# A nanobody against a Dictyostelia BolA family protein

Target, a BolA family protein from Dictyostelia: MQRSFKSLSSLGNQYLKRSFSTASDDAKGNKIRSLLVDQLKPISLDVIDMSGGCGSMYRIDIVSEEFKGKSILNQHRQVNSILKDVIPSLHGLTLNTKAPSTQE

Starting nanobody, numbered sequentially along the chain: QVQLQESGGGLVQPGGSLRLSCAASGLISDIEIWSWYRQAPGKERELVATTTSLGGRTQYADSVKGRFTISRDNAKNTVSLQMNSLKPEDTAVYYCNLRAMRGTRLEAYWGQGTQVTVSS

All structures and binding outcomes here are predicted, not measured.

## Contacts across the CDR loops

Q: In CDR2, binder T52 hydrogen-bonds to target D38 and rests against D38 and K41. How does T52V affect predicted binding?

A: Unfavourably: binding suffers in the model, and the starting design remains the current lead. No reliable pose emerges. Valine resembles threonine in shape but lacks its hydroxyl, so the bond to target D38 probably matters.

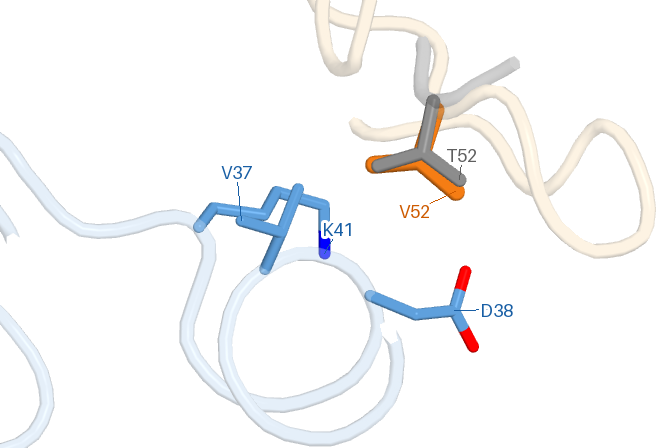
T52V overlaid on the earlier pose near target V37, D38 and K41, with the old side chain gray, the new one orange and target residues blue. Each close-up shows one of several predicted models, with close polar atoms joined by dashes; a bond that most other predictions lack is treated as absent in the text.

Q: Binder S29 in CDR1 has no consistent contact. In CDR3, T104 hydrogen-bonds to target D46 and pairs backbones with V47, while R105 forms a salt bridge with D46. Any binding penalty from S29A/T104I/R105P?

A: Yes, a large predicted penalty, and the mutant cannot be placed with confidence. Both side chains that bond to target D46 are gone, and proline may distort the backbone pairing, but no single change can be blamed.

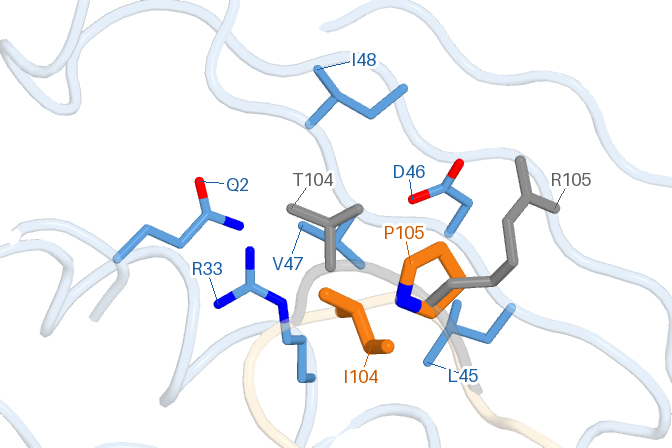
T104I and R105P overlaid on the earlier pose near target L45, D46 and V47.

Q: In CDR1, binder E32 grazes target V37, and I33 sits against V37 and K41. Q59 in CDR2 brushes target K41. Where does E32I/I33V/Q59E land relative to the current lead?

A: Far below it in predicted binding, with no dependable pose. Shortening binder I33 could loosen a hydrophobic contact, though the other changes may contribute.

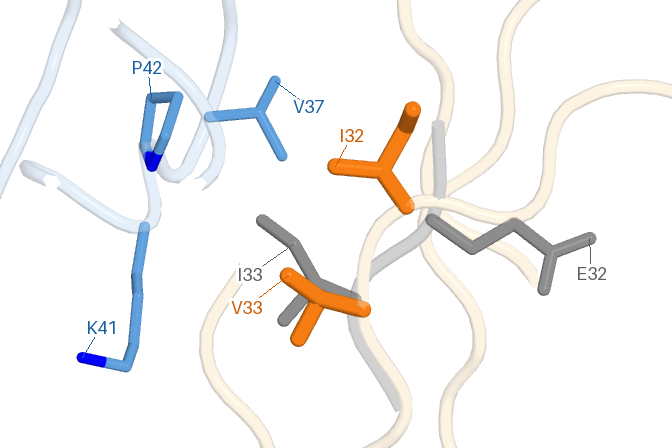
I33V and E32I overlaid on the earlier pose near target V37, K41 and P42.

Q: Binder I33 touches target V37 and K41, and L54 in CDR2 touches S34. R99 in CDR3 hydrogen-bonds to the target backbone at K41 and P42 and leans on I43. I33M/L54P/R99K would impair recognition: true?

A: True, recognition is predicted to be badly impaired, and the pose is uncertain. Lysine may not reproduce arginine's spread of hydrogen bonds, and proline may bend CDR2, but these effects are not separated.

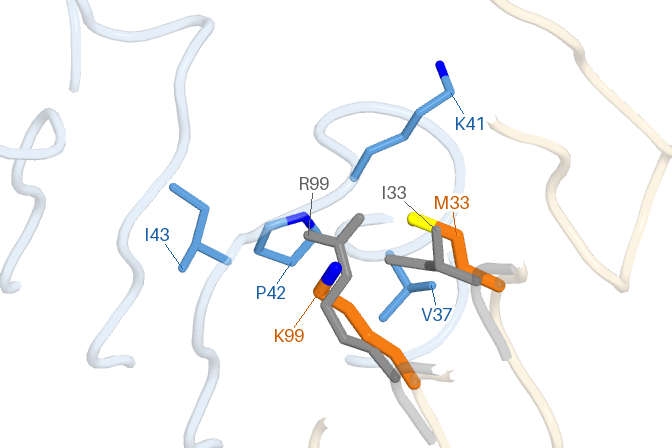
R99K and I33M overlaid on the earlier pose near target V37, K41, P42 and I43.

## Around the end of the target helix

Q: Binder R57 in CDR2 lies against target D38 and forms a salt bridge with it. Does R57N show enhanced affinity over the current lead?

A: Yes, predicted affinity is greatly enhanced, and this mutant becomes the current lead. N57 hydrogen-bonds to the backbone of target D38 and to K41, which it also rests against. A short, neutral amide may fit this helix end well enough to outweigh the salt bridge.

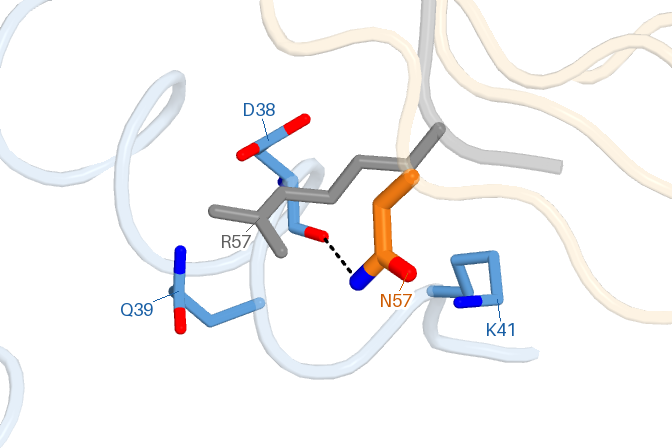
R57N beside target D38, Q39 and K41.

Q: Binder T50 in CDR2 contacts target K41. What does T50D do to predicted binding?

A: Binding suffers heavily in the model, so the change is dropped. D50 gains a salt bridge with target K41, but binder I31 loses target S34 and V37, and binder T52 stops packing against D38. The new pair may shift the nanobody at its neighbours' expense.

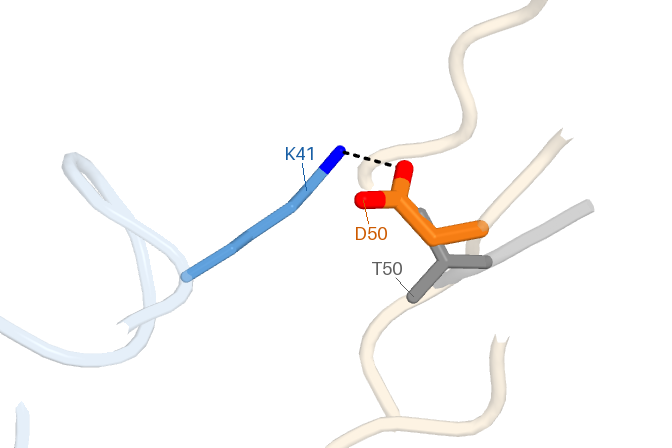
T50D beside target K41.

Q: Binder E32 makes only glancing contact with target V37. Any binding penalty from E32Y?

A: None; it is a predicted bonus, and the current lead now carries R57N/E32Y. Y32 also just skims target V37, so contacts do not explain the gain. Removing a negative charge or altering the shape of CDR1 might.

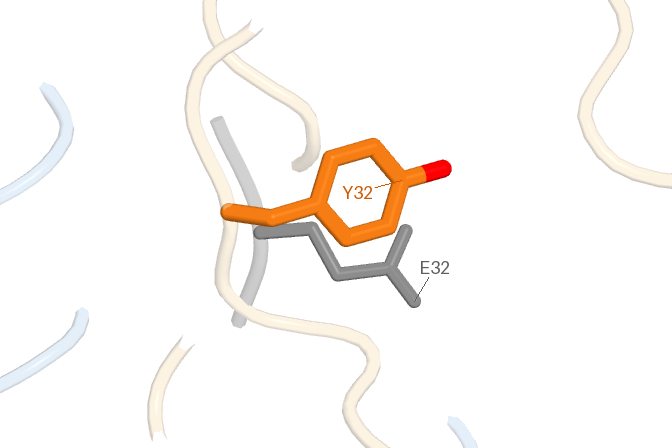
E32Y, with no target residue close enough to be drawn.

Q: Binder N57 now touches target D38 and hydrogen-bonds to its backbone. Where does the reversal N57R land relative to the current lead?

A: On par in the prediction, so N57 stays. R57 restores the salt bridge with target D38 and also touches Q39. Asparagine's earlier advantage is absent alongside binder Y32, suggesting that this position's preference depends on the other loops.

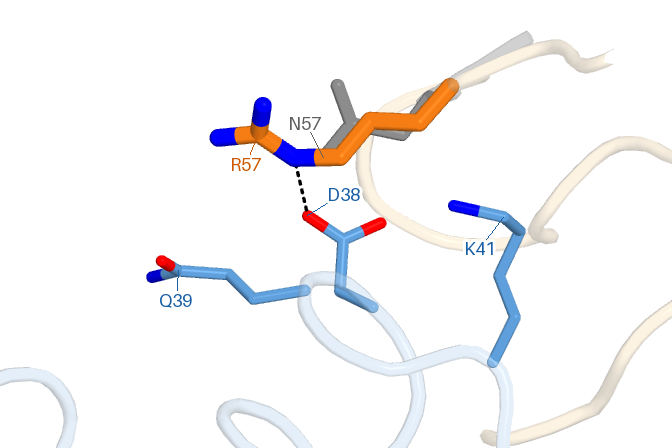
N57R beside target D38, Q39 and K41.

## CDR3 along the target strand

Q: Binder R105 lies against target D46 in a salt bridge. R105D would impair recognition: true?

A: True, predicted recognition falls sharply. D105 puts a negative charge near target D46. Binder T104 and L106 lose their backbone bonds to target V47 and L45, and binder I31 loses R33. Repulsion probably peels CDR3 off the strand, and new bonds from binder G56 and N57 to target D38 and Q39 do not compensate.

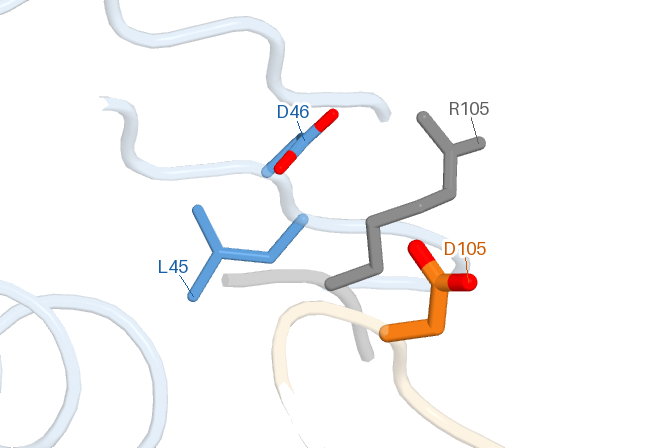
R105D beside target L45 and D46.

Q: Binder L106 nestles against target P42 and L45 and pairs backbones with L45. Does L106F enhance affinity?

A: No, predicted affinity is much diminished. F106 touches target V37, P42, S44 and L45, but the backbone bond disappears. So do binder T104's bond to target D46 and binder I31's contact with R33. The ring seems too bulky to let the strands pair properly.

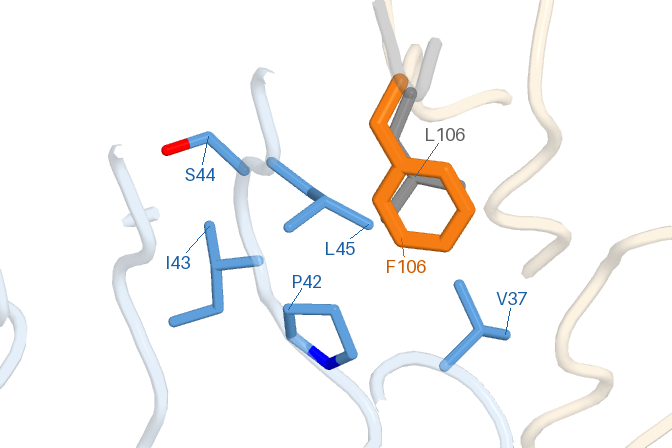
L106F near target V37, P42, S44 and L45, with the old binder overlaid on the new pose.

Q: Starting again from binder L106, against target P42 and L45, how does L106I affect binding?

A: Predicted binding is essentially unaltered, and leucine stays. I106 keeps the backbone bond and touches target S44 and L45, while binder M101 picks up target V37 and L45. An aliphatic side chain of the same size apparently preserves the pairing.

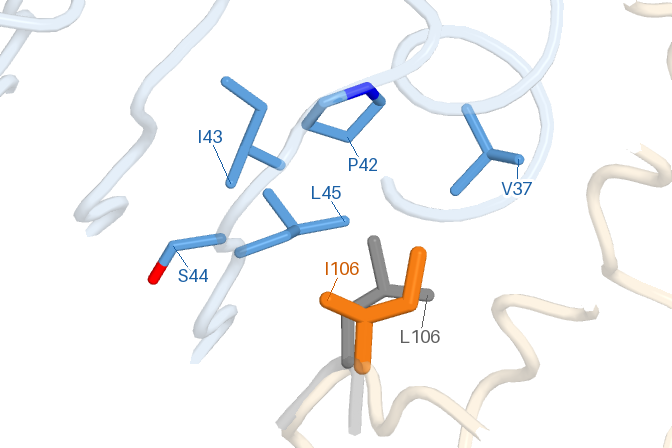
L106I beside target V37, P42, S44 and L45.

## Helix and strand together

Q: Binder I31 in CDR1 covers target R33, S34 and V37, L54 meets S34, and L106 meets P42 and L45. Any binding penalty from I31V/L54Y/L106F?

A: Yes, a severe predicted penalty, with no trustworthy pose. L106F is costly alone and could account for it, leaving the other two changes unresolved.

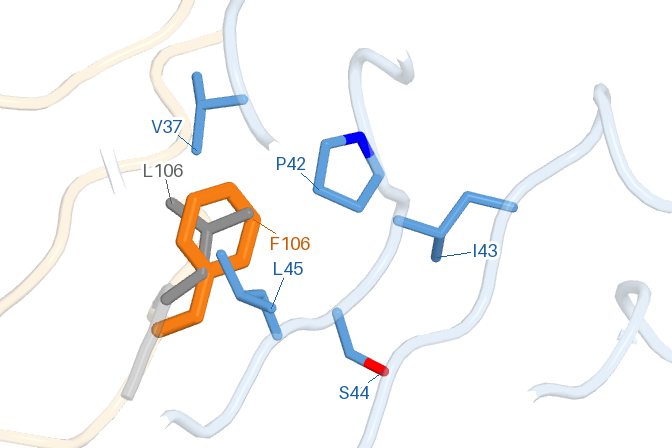
L106F beside target V37, P42, S44 and L45.

Q: The backbone of binder G55 in CDR2 bonds to target D38. R99 bonds to the target backbone at K41 and P42, and T104 bonds to D46 and pairs with V47. Where does G55S/R99Q/T104V land?

A: Far below the current lead in predicted binding. S55 adds a bond to target D38, while binder N57 loses its hold there. Q99 bonds to the target backbone at P42 and I43 instead. V104 keeps the pairing and touches target R33 and I48, but cannot bond to D46. The altered CDR3 bonds are plausible causes, though none is isolated.

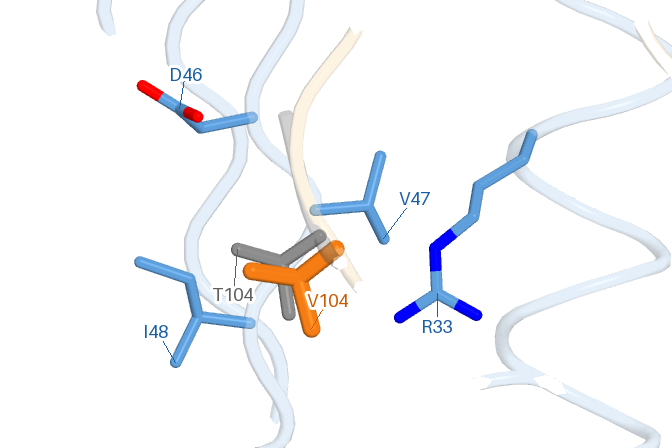
T104V beside target R33, D46, V47 and I48.

## CDR2 against the helix

Q: Binder L54 rests on target S34. L54I would impair recognition: true?

A: Not true; predicted recognition stays steady, and leucine is retained. I54 only brushes target S34 and D38, and binder N57 no longer packs against D38. Close packing here seems dispensable.

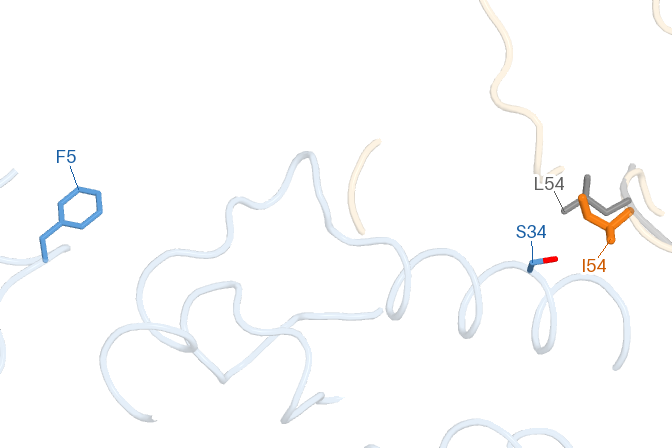
L54I near target F5 and S34.

Q: Binder G55 bonds to target D38 through its backbone. Does G55S alone enhance affinity?

A: No, predicted affinity is comparable, and glycine stays. S55 keeps that bond and adds one from its hydroxyl, while binder N57 loses packing against target D38, perhaps an even trade. This points to the CDR3 changes, or the combination, as the problem in G55S/R99Q/T104V.

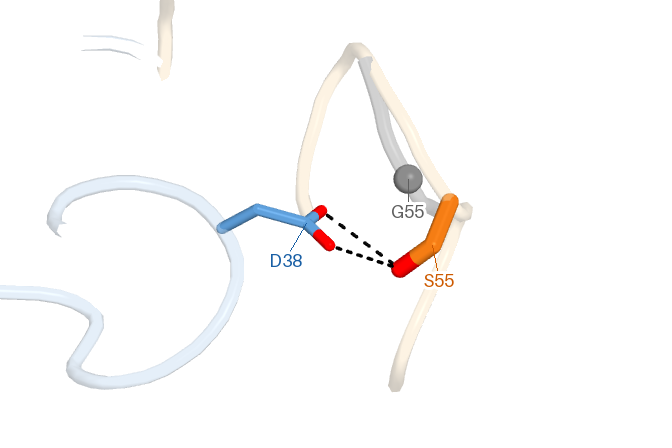
G55S beside target D38.

Q: Binder Y32 skims target V37, T50 touches K41, and N57 touches D38 and bonds to its backbone. What is the effect of Y32N/T50D/N57R?

A: Favourable: predicted binding improves, and this mutant becomes the current lead. N32 still hardly reaches target V37, and D50 forms a salt bridge with K41. R57 bonds to the backbone of target D38, touches D38 and Q39, and bonds through its own backbone to K41.

Alone, T50D is costly and N57R neutral in the predictions, so the gain appears to depend on the combination. R57 might balance D50's charge, or N32 might help the loops settle.

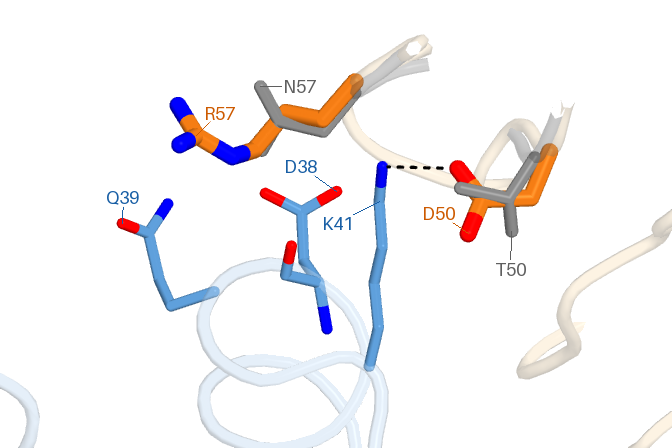
N57R and T50D beside target D38, Q39 and K41.

## The CDR3 side chains

Q: Binder L106 still contacts target P42 and L45 and pairs backbones with L45. Any binding penalty from L106T?

A: Yes, a predicted penalty, so leucine stays. T106 keeps the pairing and adds a bond to the backbone of target L45, but loses P42, while binder T104 stops packing against target V47. Since isoleucine is tolerated without the P42 contact, threonine is probably too small or too polar.

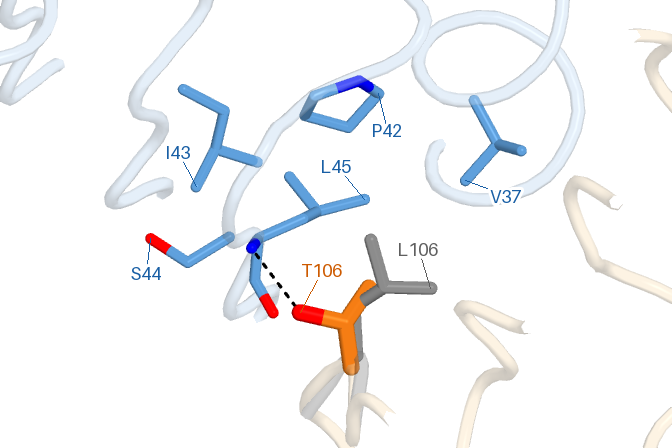
L106T beside target V37, P42 and L45.

Q: Binder R99 bonds to the target backbone at K41 and P42, R105 pairs with D46, and L106 contacts P42 and L45. Where does R99T/R105Q/L106Q land?

A: Far below the current lead in predicted binding, with no convincing pose. Arginine's reach, a salt bridge and a hydrophobic contact go together, so their shares are unknown.

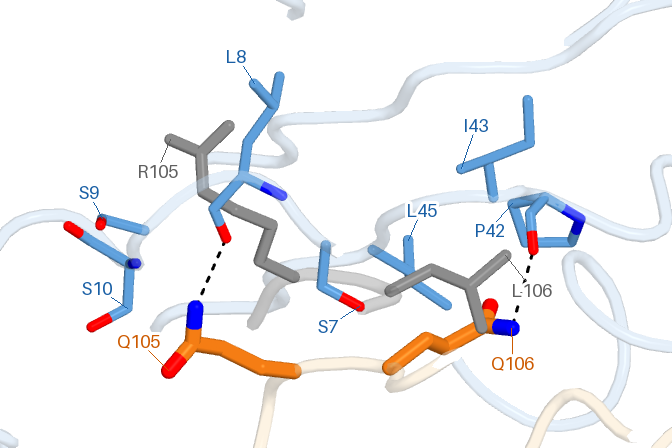
L106Q and R105Q near target P42, I43 and L45.

## What this target asks of a binder

The best design is the Y32N/T50D/N57R mutant. Position 57 is back to arginine, so it differs from the start only by E32N/T50D. Its predicted binding is far better, and its interface is modelled with confidence.

Final sequence: QVQLQESGGGLVQPGGSLRLSCAASGLISDINIWSWYRQAPGKERELVADTTSLGGRTQYADSVKGRFTISRDNAKNTVSLQMNSLKPEDTAVYYCNLRAMRGTRLEAYWGQGTQVTVSS

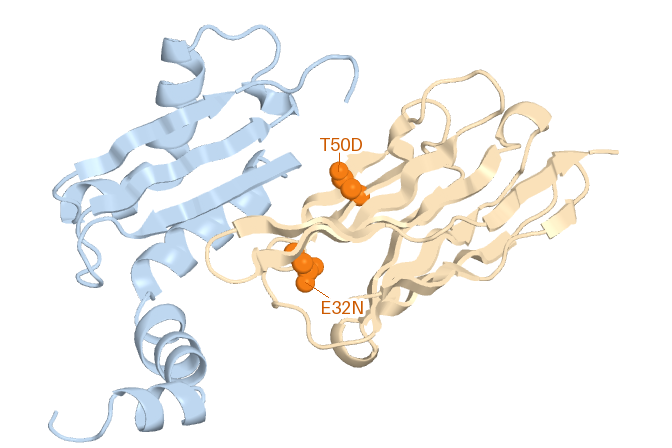
The final complex, with the target pale blue, the binder pale orange and side chains that differ from the start as orange spheres.

Along the target strand, the predictions favor backbone pairing from binder 104 and 106 to target V47 and L45. They favor a positive side chain at 105 facing target D46 and a medium aliphatic one, leucine or isoleucine, at 106. Binder T104 and R99 supply hydrogen bonds that look worth keeping, though neither is changed alone.

At the helix, they favor a hydroxyl at binder 52 for target D38. Binder I31 and I33 cover target V37, but are also only changed in combinations. Positions 54 and 55 tolerate isoleucine and serine, and 57 accepts asparagine or arginine depending on context. D50 opposite target K41 is favored only in the mutant that also carries N32 and R57.

The predictions argue against valine at binder 52, a negative charge at 105, and a bulky ring or small polar residue at 106. An added bond or contact is generally a poor trade here when it displaces existing ones.